The target is a STAS domain-containing protein from Georgenia.

Target sequence: MPSDAFASGSAAVLASPTRVRIVLAGELDLAIRSDIEEACRDARRYRLPVDLDVRNVTFMDSSIVVLIFSLAASSPLRVIGSTELVQFLFDVTGLAARVEMLEEDPGFPST

Starting sequence of the 63-residue minibinder: MARRRRRFSEEELERLRKEYIREVEEFEEELEKRGSPDSRLYRRQIRAIKDQEPEFIEELKKI

Predicted starting complex, target first:
């Protein structure tokens, strides 16, 4: 199977009675921005605390950080597992000062 | 509900703009001192952060 057709990034939403989690992965640029916007919109509809899982993100466009700022303004937000580059991006944009940064996954209540 | 949403103030945006450029340049310099970034991902990410600063600030004004 050809591997050169892989999407550079992905976004998924997991919901539970008490939390919502947005899972991002890969290279996050303008090609995936609309999917991330939709994920953020979906997460906001639950009106629950939100986890943003970035453990598998290898690159992030600064415009994606804007979406995360908007999410953080509307919901309590925890961010899980940023790499050095993504952490620096969060630091330099000021996002890290507005969210709870976690090194480890605290678990997701799916039962 | 957007009732409690907060906008970024002009002061916050200006402080961010000033700190953004300085911090990126300092981080880039630190990476150079390490003997160089060891991957194309480091160079690509730093380049994107530097190039996208104006657009990032403009996008923040919209939220």
């Amino acid at each position: 199977m050809p591997s050169d057709a892989f999407a550079s990034g992905s976004a998924a939403v997991l919901a539970s009675p008490t939390r919502v989690r947005i899972v991002l992965a890969g290279e996050l640029d303008l090609a995936i921005r609309s999917d991330i916007e939709e994920a953020c919109r979906d997460a906001r509809r639950y009106r629950l605390p939100v986890d943003l899982d970035v453990r598998n993100v290898t690159f992030m466009d600064s415009s994606i950080v804007v979406l995360i700022f908007s999410l953080a303004a509307s919901s309590p937000l925890r961010v899980i597992g940023s790499t050095e580059l993504v952490q620096f991006l969060f630091d330099v944009t000021g996002l890290a000062a507005r969210v709870e940064m976690l090194e480890e996954d605290p678990g997701f209540p799916s039962t | 509900m957007a009732r409690r949403r907060r906008r970024f103030s002009e002061e916050e945006l200006e402080r961010l703009r000033k700190e953004y450029i300085r911090e990126v340049e300092e981080f880039e310099e630190e990476l150079e001192k390490r003997g160089s970034p060891d991957s194309r991902l480091y160079r690509r990410q730093i380049r994107a952060i530097k190039d996208q600063e104006p657009e990032f600030i403009e996008e923040l004004k919209k939220i």

The site lay mainly on two helical stretches of the target, around Phe69 and Phe88, and on neighboring loops that include Glu27 and Phe59. The binder met it mostly with two helices. All structures and outcomes here are computed predictions, untested by experiment. Each mutant of the binder was compared with the baseline, meaning the best design up to that point, and its mutations were carried forward only where stated.

## Mutant 1: Arg44 to Ile

Arg44, in the binder's second helix, formed a salt bridge with target Glu27 and lay against target Phe59. Its mutation to Ile was predicted to diminish binding sharply. The mutant could not be placed reliably on the target. Isoleucine is short and uncharged, so loss of the ion pair was a likely cause.

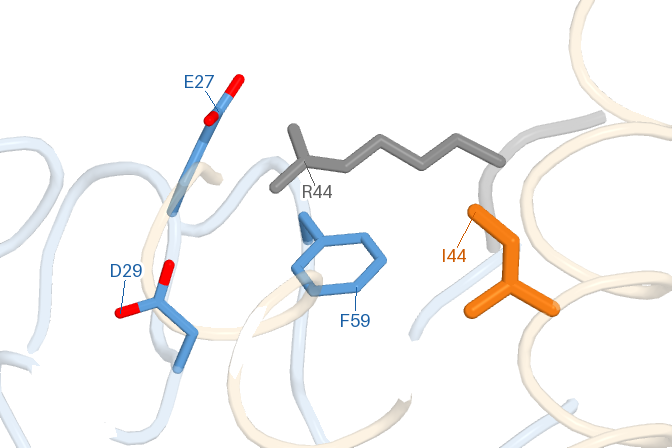
Arg44 to Ile, overlaid on the baseline pose near target Glu27, Asp29 and Phe59, with the old side chain gray, the new one orange and target residues blue. These views use one predicted model apiece and draw its polar contacts as dashes; a bond that most other predictions lack is treated as absent in the text.

## Mutant 2: Gln45 to Met

Gln45, also in the second helix, touched target Phe59 and Leu85 and hydrogen-bonded to the backbone of target Met60. The Met mutant scored far below the baseline in silico, and its position on the target was uncertain. Methionine is similar in size but lacks the amide, which suggested that the backbone hydrogen bond mattered.

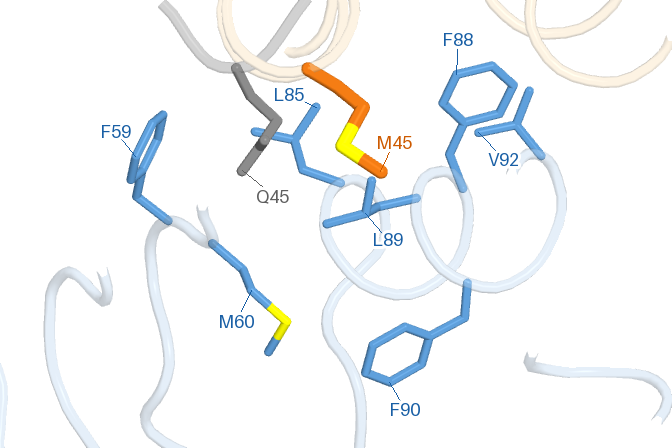
Gln45 to Met, overlaid on the baseline pose near target Phe59, Met60 and Leu85.

## Mutant 3: Glu59 to Lys

Near the end of the second helix, Glu59 paired with target Arg33 and rested on target Val66. Replacing it with Lys was computed to be unfavorable. No dependable complex emerged. The charge reversal probably turned attraction to the arginine into repulsion.

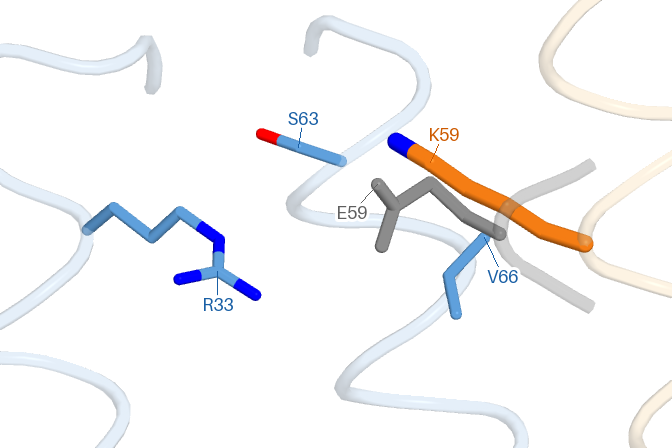
Glu59 to Lys, with target Arg33, Ser63 and Val66.

## Mutant 4: Phe27 to Tyr and Gln52 to Lys

Phe27, in the first helix, lay against target Glu84 and Phe88. Gln52, in the second, hydrogen-bonded to target Asp61 and to both the side chain and backbone of target Ser62. With Tyr and Lys in their places, the design was expected to be a weaker binder. Its binding mode was unresolved. Either the added hydroxyl or the lost amide could have been responsible, as neither mutation was tested alone.

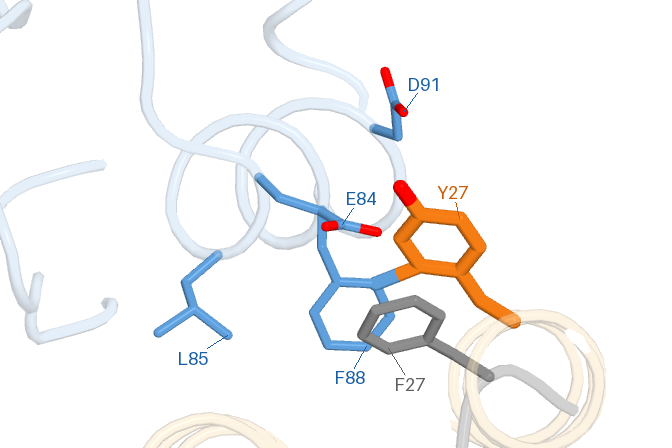
Phe27 to Tyr, with target Glu84, Leu85, Phe88 and Asp91.

## Mutant 5: Arg34 to Gln

Arg34, in the first helix, made a salt bridge with target Glu84. The Gln mutant underperformed the baseline in silico and had no well-defined placement. Glutamine is polar but shorter and neutral, so it presumably could not replace the ionic interaction.

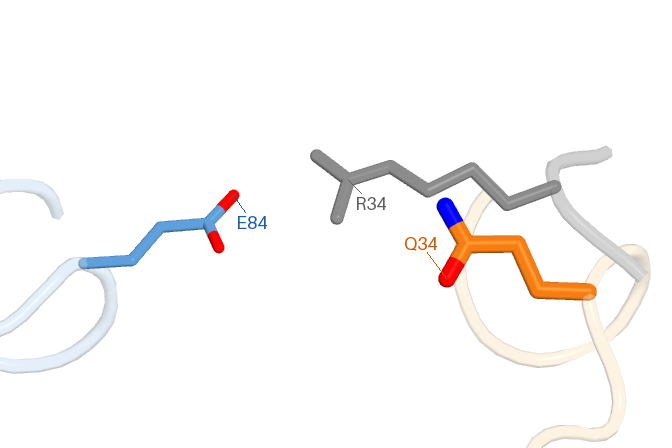
Arg34 to Gln, with target Glu84.

## Mutant 6: Glu59 to Arg

Glu59, the binder's partner for target Arg33 and a neighbor of target Val66, was changed to Arg. This was predicted to diminish binding. The new side chain touched target Ser63 and Val66 but brought a positive charge close to Arg33. Repulsion would account for both the Lys and Arg results here.

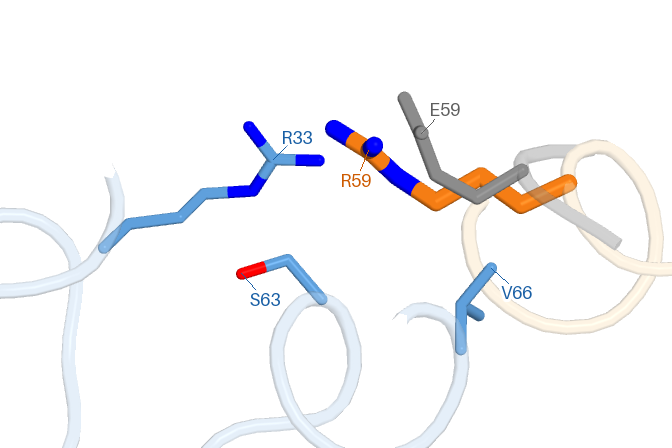
Glu59 to Arg, with target Arg33, Ser63 and Val66.

## Mutant 7: Phe8 to Tyr

Phe8, in the loop before the first helix, contacted target Phe69 and Arg98. The computed result for Tyr was unfavorable. Tyrosine only grazed Arg98 and no longer met Phe69, suggesting that the extra hydroxyl kept the ring from settling against this partly nonpolar surface.

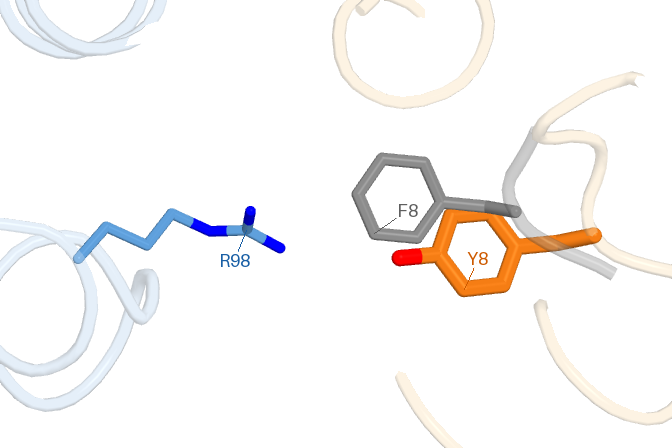
Phe8 to Tyr beside target Arg98, with the old binder overlaid on the new pose.

## Mutant 8: Ile63 to Gly

Ile63, the binder's last residue, covered target Val66 and Phe69. The Gly mutant was expected to be a much weaker binder, and no reliable arrangement of the two proteins was found. Removing the side chain probably exposed this hydrophobic patch, so even a terminal residue appeared to anchor the interface.

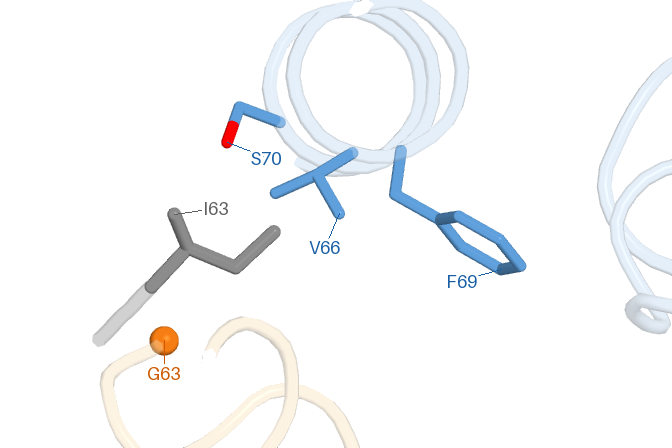
Ile63 to Gly, with target Val66, Phe69 and Ser70.

## Mutant 9: Phe27 to Tyr and Gln45 to Met

This mutant put Tyr in place of Phe27, which touched target Glu84 and Phe88, and Met in place of Gln45, which bonded to the target's Met60 backbone between Phe59 and Leu85. It underperformed by a wide margin in silico and could not be positioned with confidence. Gln45 to Met alone had caused a large drop, so the tyrosine's own effect remained unknown.

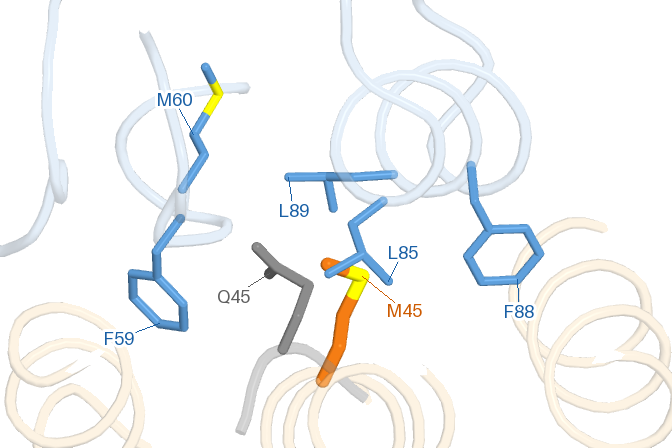
Gln45 to Met, overlaid on the baseline pose near target Phe59, Met60, Leu85 and Phe88.

## Mutant 10: Leu16 to Thr

Leu16, in the first helix, only brushed target Val92 and Thr93. With Thr there, the design scored below the baseline in silico. Threonine made no persistent contact with the target. A smaller, more polar side chain may have weakened packing at the interface edge or within the binder.

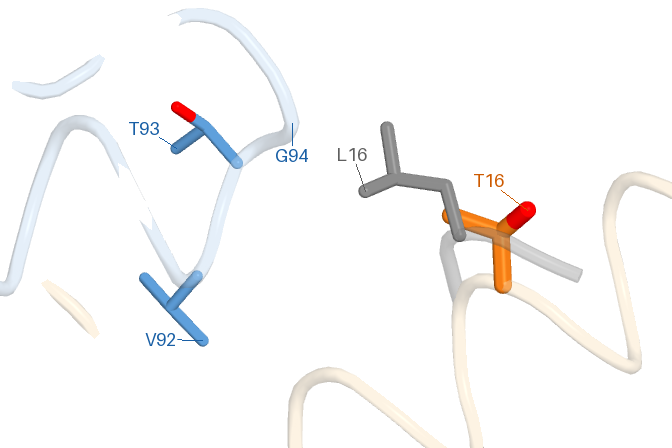
Leu16 to Thr, with target Val92, Thr93 and Gly94.

## Mutant 11: Leu16 to Ile

Leu16, with its light contact to target Val92 and Thr93, was changed to Ile. The mutation was predicted to boost binding and entered the baseline. Isoleucine touched the same residues just as lightly, so local contacts did not explain the gain. Elsewhere, binder Arg7 came to rest on target Ala73. Retaining hydrophobic bulk while changing its shape may have subtly reseated the binder.

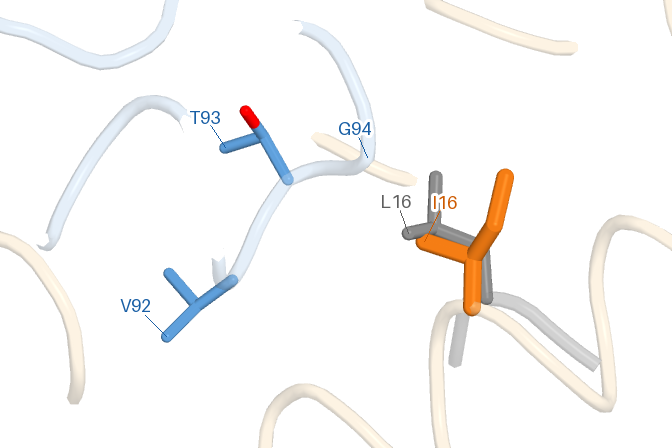
Leu16 to Ile, with target Val92, Thr93 and Gly94.

## Mutant 12: Phe27 to Leu and Leu60 to Gln

Phe27, against target Glu84 and Phe88, became Leu, while Leu60, against target Phe69 from the second helix, became Gln. The pair was computed to be strongly unfavorable, and the mutant's placement was uncertain. One mutation removed an aromatic ring and the other put a polar group on a hydrophobic surface, but their effects could not be separated.

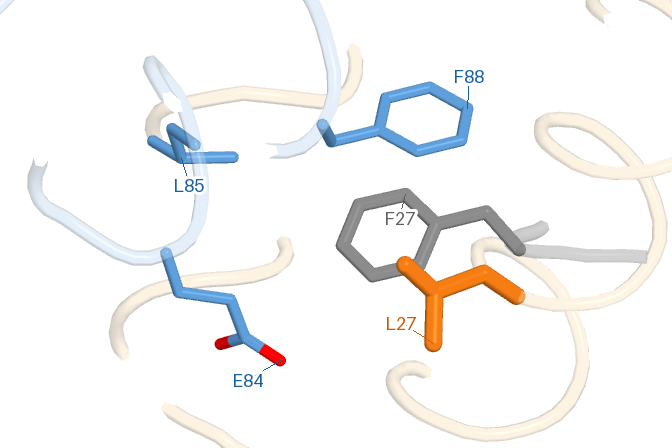
Phe27 to Leu, overlaid on the baseline pose near target Glu84, Leu85 and Phe88.

## Mutant 13: Tyr42 to Lys

Tyr42, in the second helix, hydrogen-bonded to target Glu84 and lay against both it and Leu85. Mutation to Lys was predicted to diminish binding greatly. Lysine kept the Leu85 contact but formed no salt bridge with Glu84, and binder Leu41 lost its contact with Leu85. A complementary charge apparently could not replace a ring that held a hydrogen-bond donor in position.

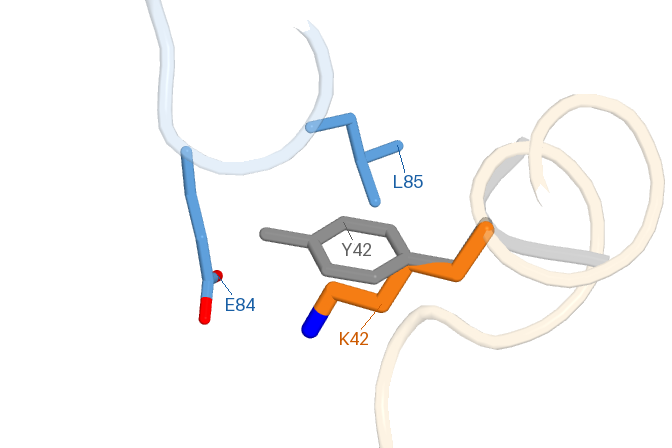
Tyr42 to Lys, with target Glu84 and Leu85.

## Mutant 14: Phe56 to Thr

Phe56, in the second helix, nestled among target Ser62, Val65, Val66, Phe69 and Thr93. The Thr mutant was expected to be a far weaker binder and gave no trustworthy model of the complex. The small side chain probably left this largely hydrophobic hollow unfilled.

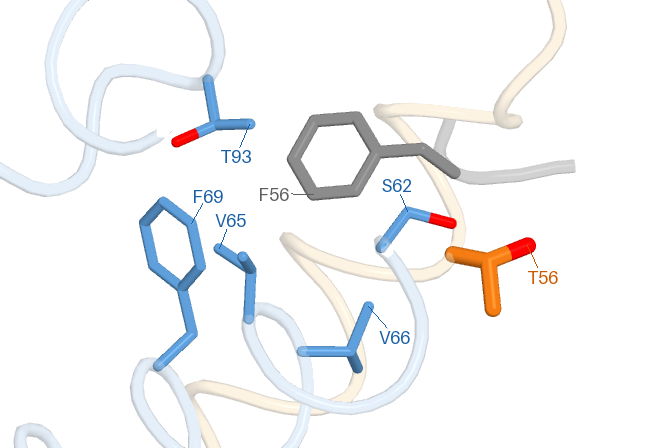
Phe56 to Thr, overlaid on the baseline pose near target Ser62, Val65, Val66, Phe69 and Thr93.

## Mutant 15: Glu12 to Gln

Glu12, early in the first helix, formed a salt bridge with target Arg98. Changing it to Gln left predicted binding about the same, and the baseline stood. Glutamine made only glancing contact with Arg98. The ion pair seemed to contribute little, perhaps because water competes well for charges at an interface rim.

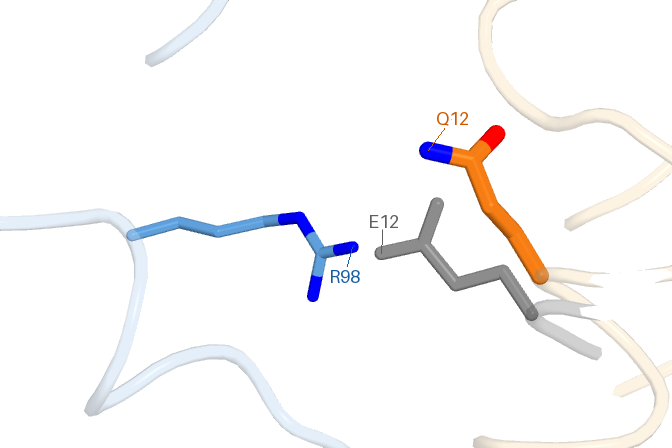
Glu12 to Gln, with target Arg98.

## Mutant 16: Tyr42 to Met

Tyr42, which touched target Leu85 and hydrogen-bonded to target Glu84, was replaced by Met. The mutant scored far below the baseline in silico. Methionine retained only the Leu85 contact, and binder Gln52 stopped packing against target Asp61. Both Lys and Met had thus let go of Glu84, suggesting that the position depended on tyrosine's ring, its hydroxyl or both.

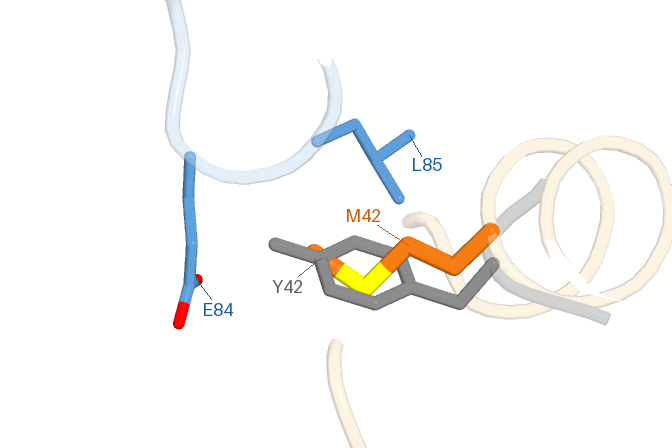
Tyr42 to Met, with target Glu84 and Leu85.

## Mutant 17: Met1 to Ser and Ile49 to Leu

Met1, at the binder's N-terminus, had no lasting target contact, whereas Ile49, in the second helix, sat on target Phe88 and Leu89. The mutant with Ser and Leu outperformed the baseline in silico, and both mutations were carried forward.

Ser1 likewise made no steady contact, and Leu49 kept the same partners. Binder Val24 moved from target Phe88 to Val92, and binder Gln45 gained target Leu89. Binder Ile46 lost target Phe88, and binder Gln52 lost its hydrogen bond to target Asp61. Repacking around the leucine was a plausible explanation, although neither mutation was isolated.

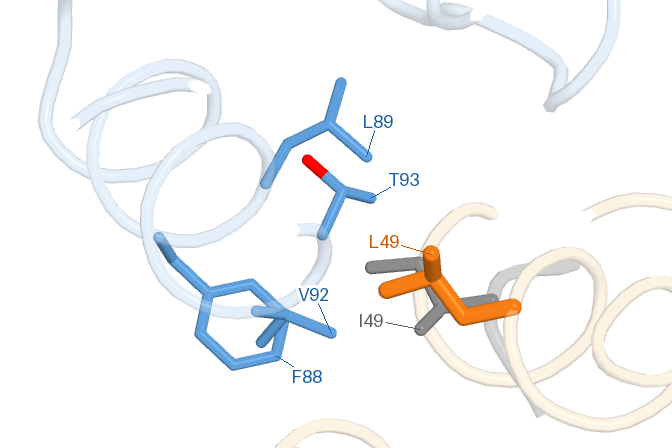
Ile49 to Leu, with target Phe88, Leu89, Val92 and Thr93.

## Mutant 18: Glu23 to Lys

Glu23, in the first helix, leaned on target Val92. The Lys mutant was expected to be a stronger binder and became the baseline. Lysine kept the Val92 contact and also reached target Asp91, forming a salt bridge. Its hydrocarbon stem and charged tip appeared to suit a nonpolar residue next to an acidic one.

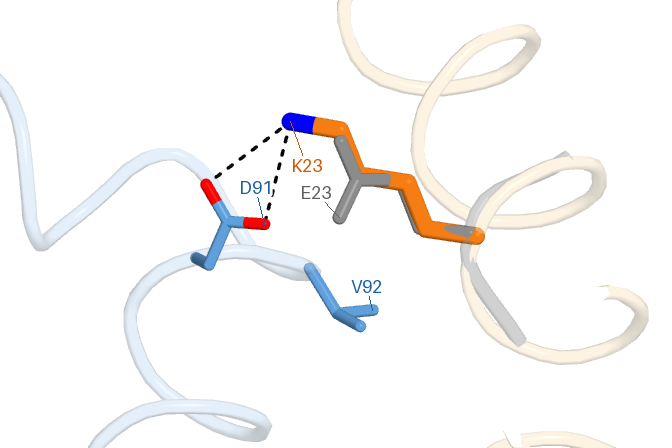
Glu23 to Lys, with target Asp91 and Val92.

## Mutant 19: Phe27 to Lys

Phe27, still against target Glu84 and Phe88, was changed to Lys. This was computed to be highly unfavorable. Lysine formed a salt bridge with Glu84 and touched Phe88, but the binder shifted. Binder Leu41 and Tyr42 gained contacts with target Leu85 and Phe88, respectively, while binder Asp38 approached the like-charged target Glu84. Binder Arg7 lost target Ala73, and binder Phe8 lost target Phe69 and Arg98. The ring had probably helped set the binder's orientation, and the new ion pair did not compensate.

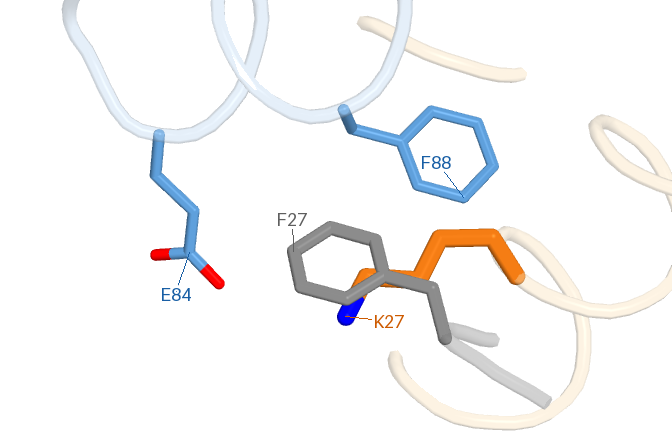
Phe27 to Lys, with target Glu84 and Phe88.

## The best design and the target's preferences

The best design was mutant 18, which carried Met1 to Ser, Leu16 to Ile, Glu23 to Lys and Ile49 to Leu. It scored far above the starting design in silico, with a confidently predicted interface.

Final sequence: SARRRRRFSEEELERIRKEYIRKVEEFEEELEKRGSPDSRLYRRQIRALKDQEPEFIEELKKI

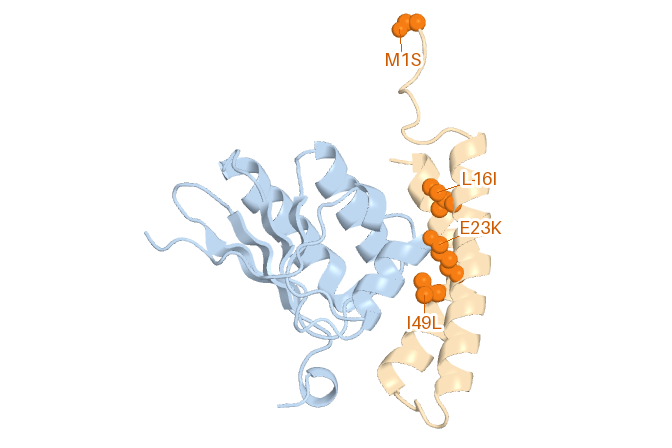
The final complex, with the target pale blue, the binder pale orange and side chains that differ from the start as orange spheres.

The predictions favored hydrophobic coverage of two target patches. Around target Val66 and Phe69, this meant a large aromatic at binder position 56, an aliphatic side chain at 63 and Phe rather than Tyr at 8. Around target Phe88, Leu89 and Val92, the favored design had Phe at binder position 27 and Ile at 16. It also had Leu at 49 and 60, whose separate contributions were not established.

Specific polar partners were favored alongside this packing: binder Gln45 for the target's Met60 backbone, binder Tyr42 and Arg34 for target Glu84, binder Arg44 for target Glu27 and binder Lys23 for target Asp91. The charge on binder Glu12 appeared dispensable.

The predictions argued against shrinking the hydrophobic anchors, removing the hydrogen-bonding side chains at binder positions 42 and 45, or placing a positive charge at binder position 59 near target Arg33. They also disfavored trading an interface aromatic for lysine, even when it gained a salt bridge.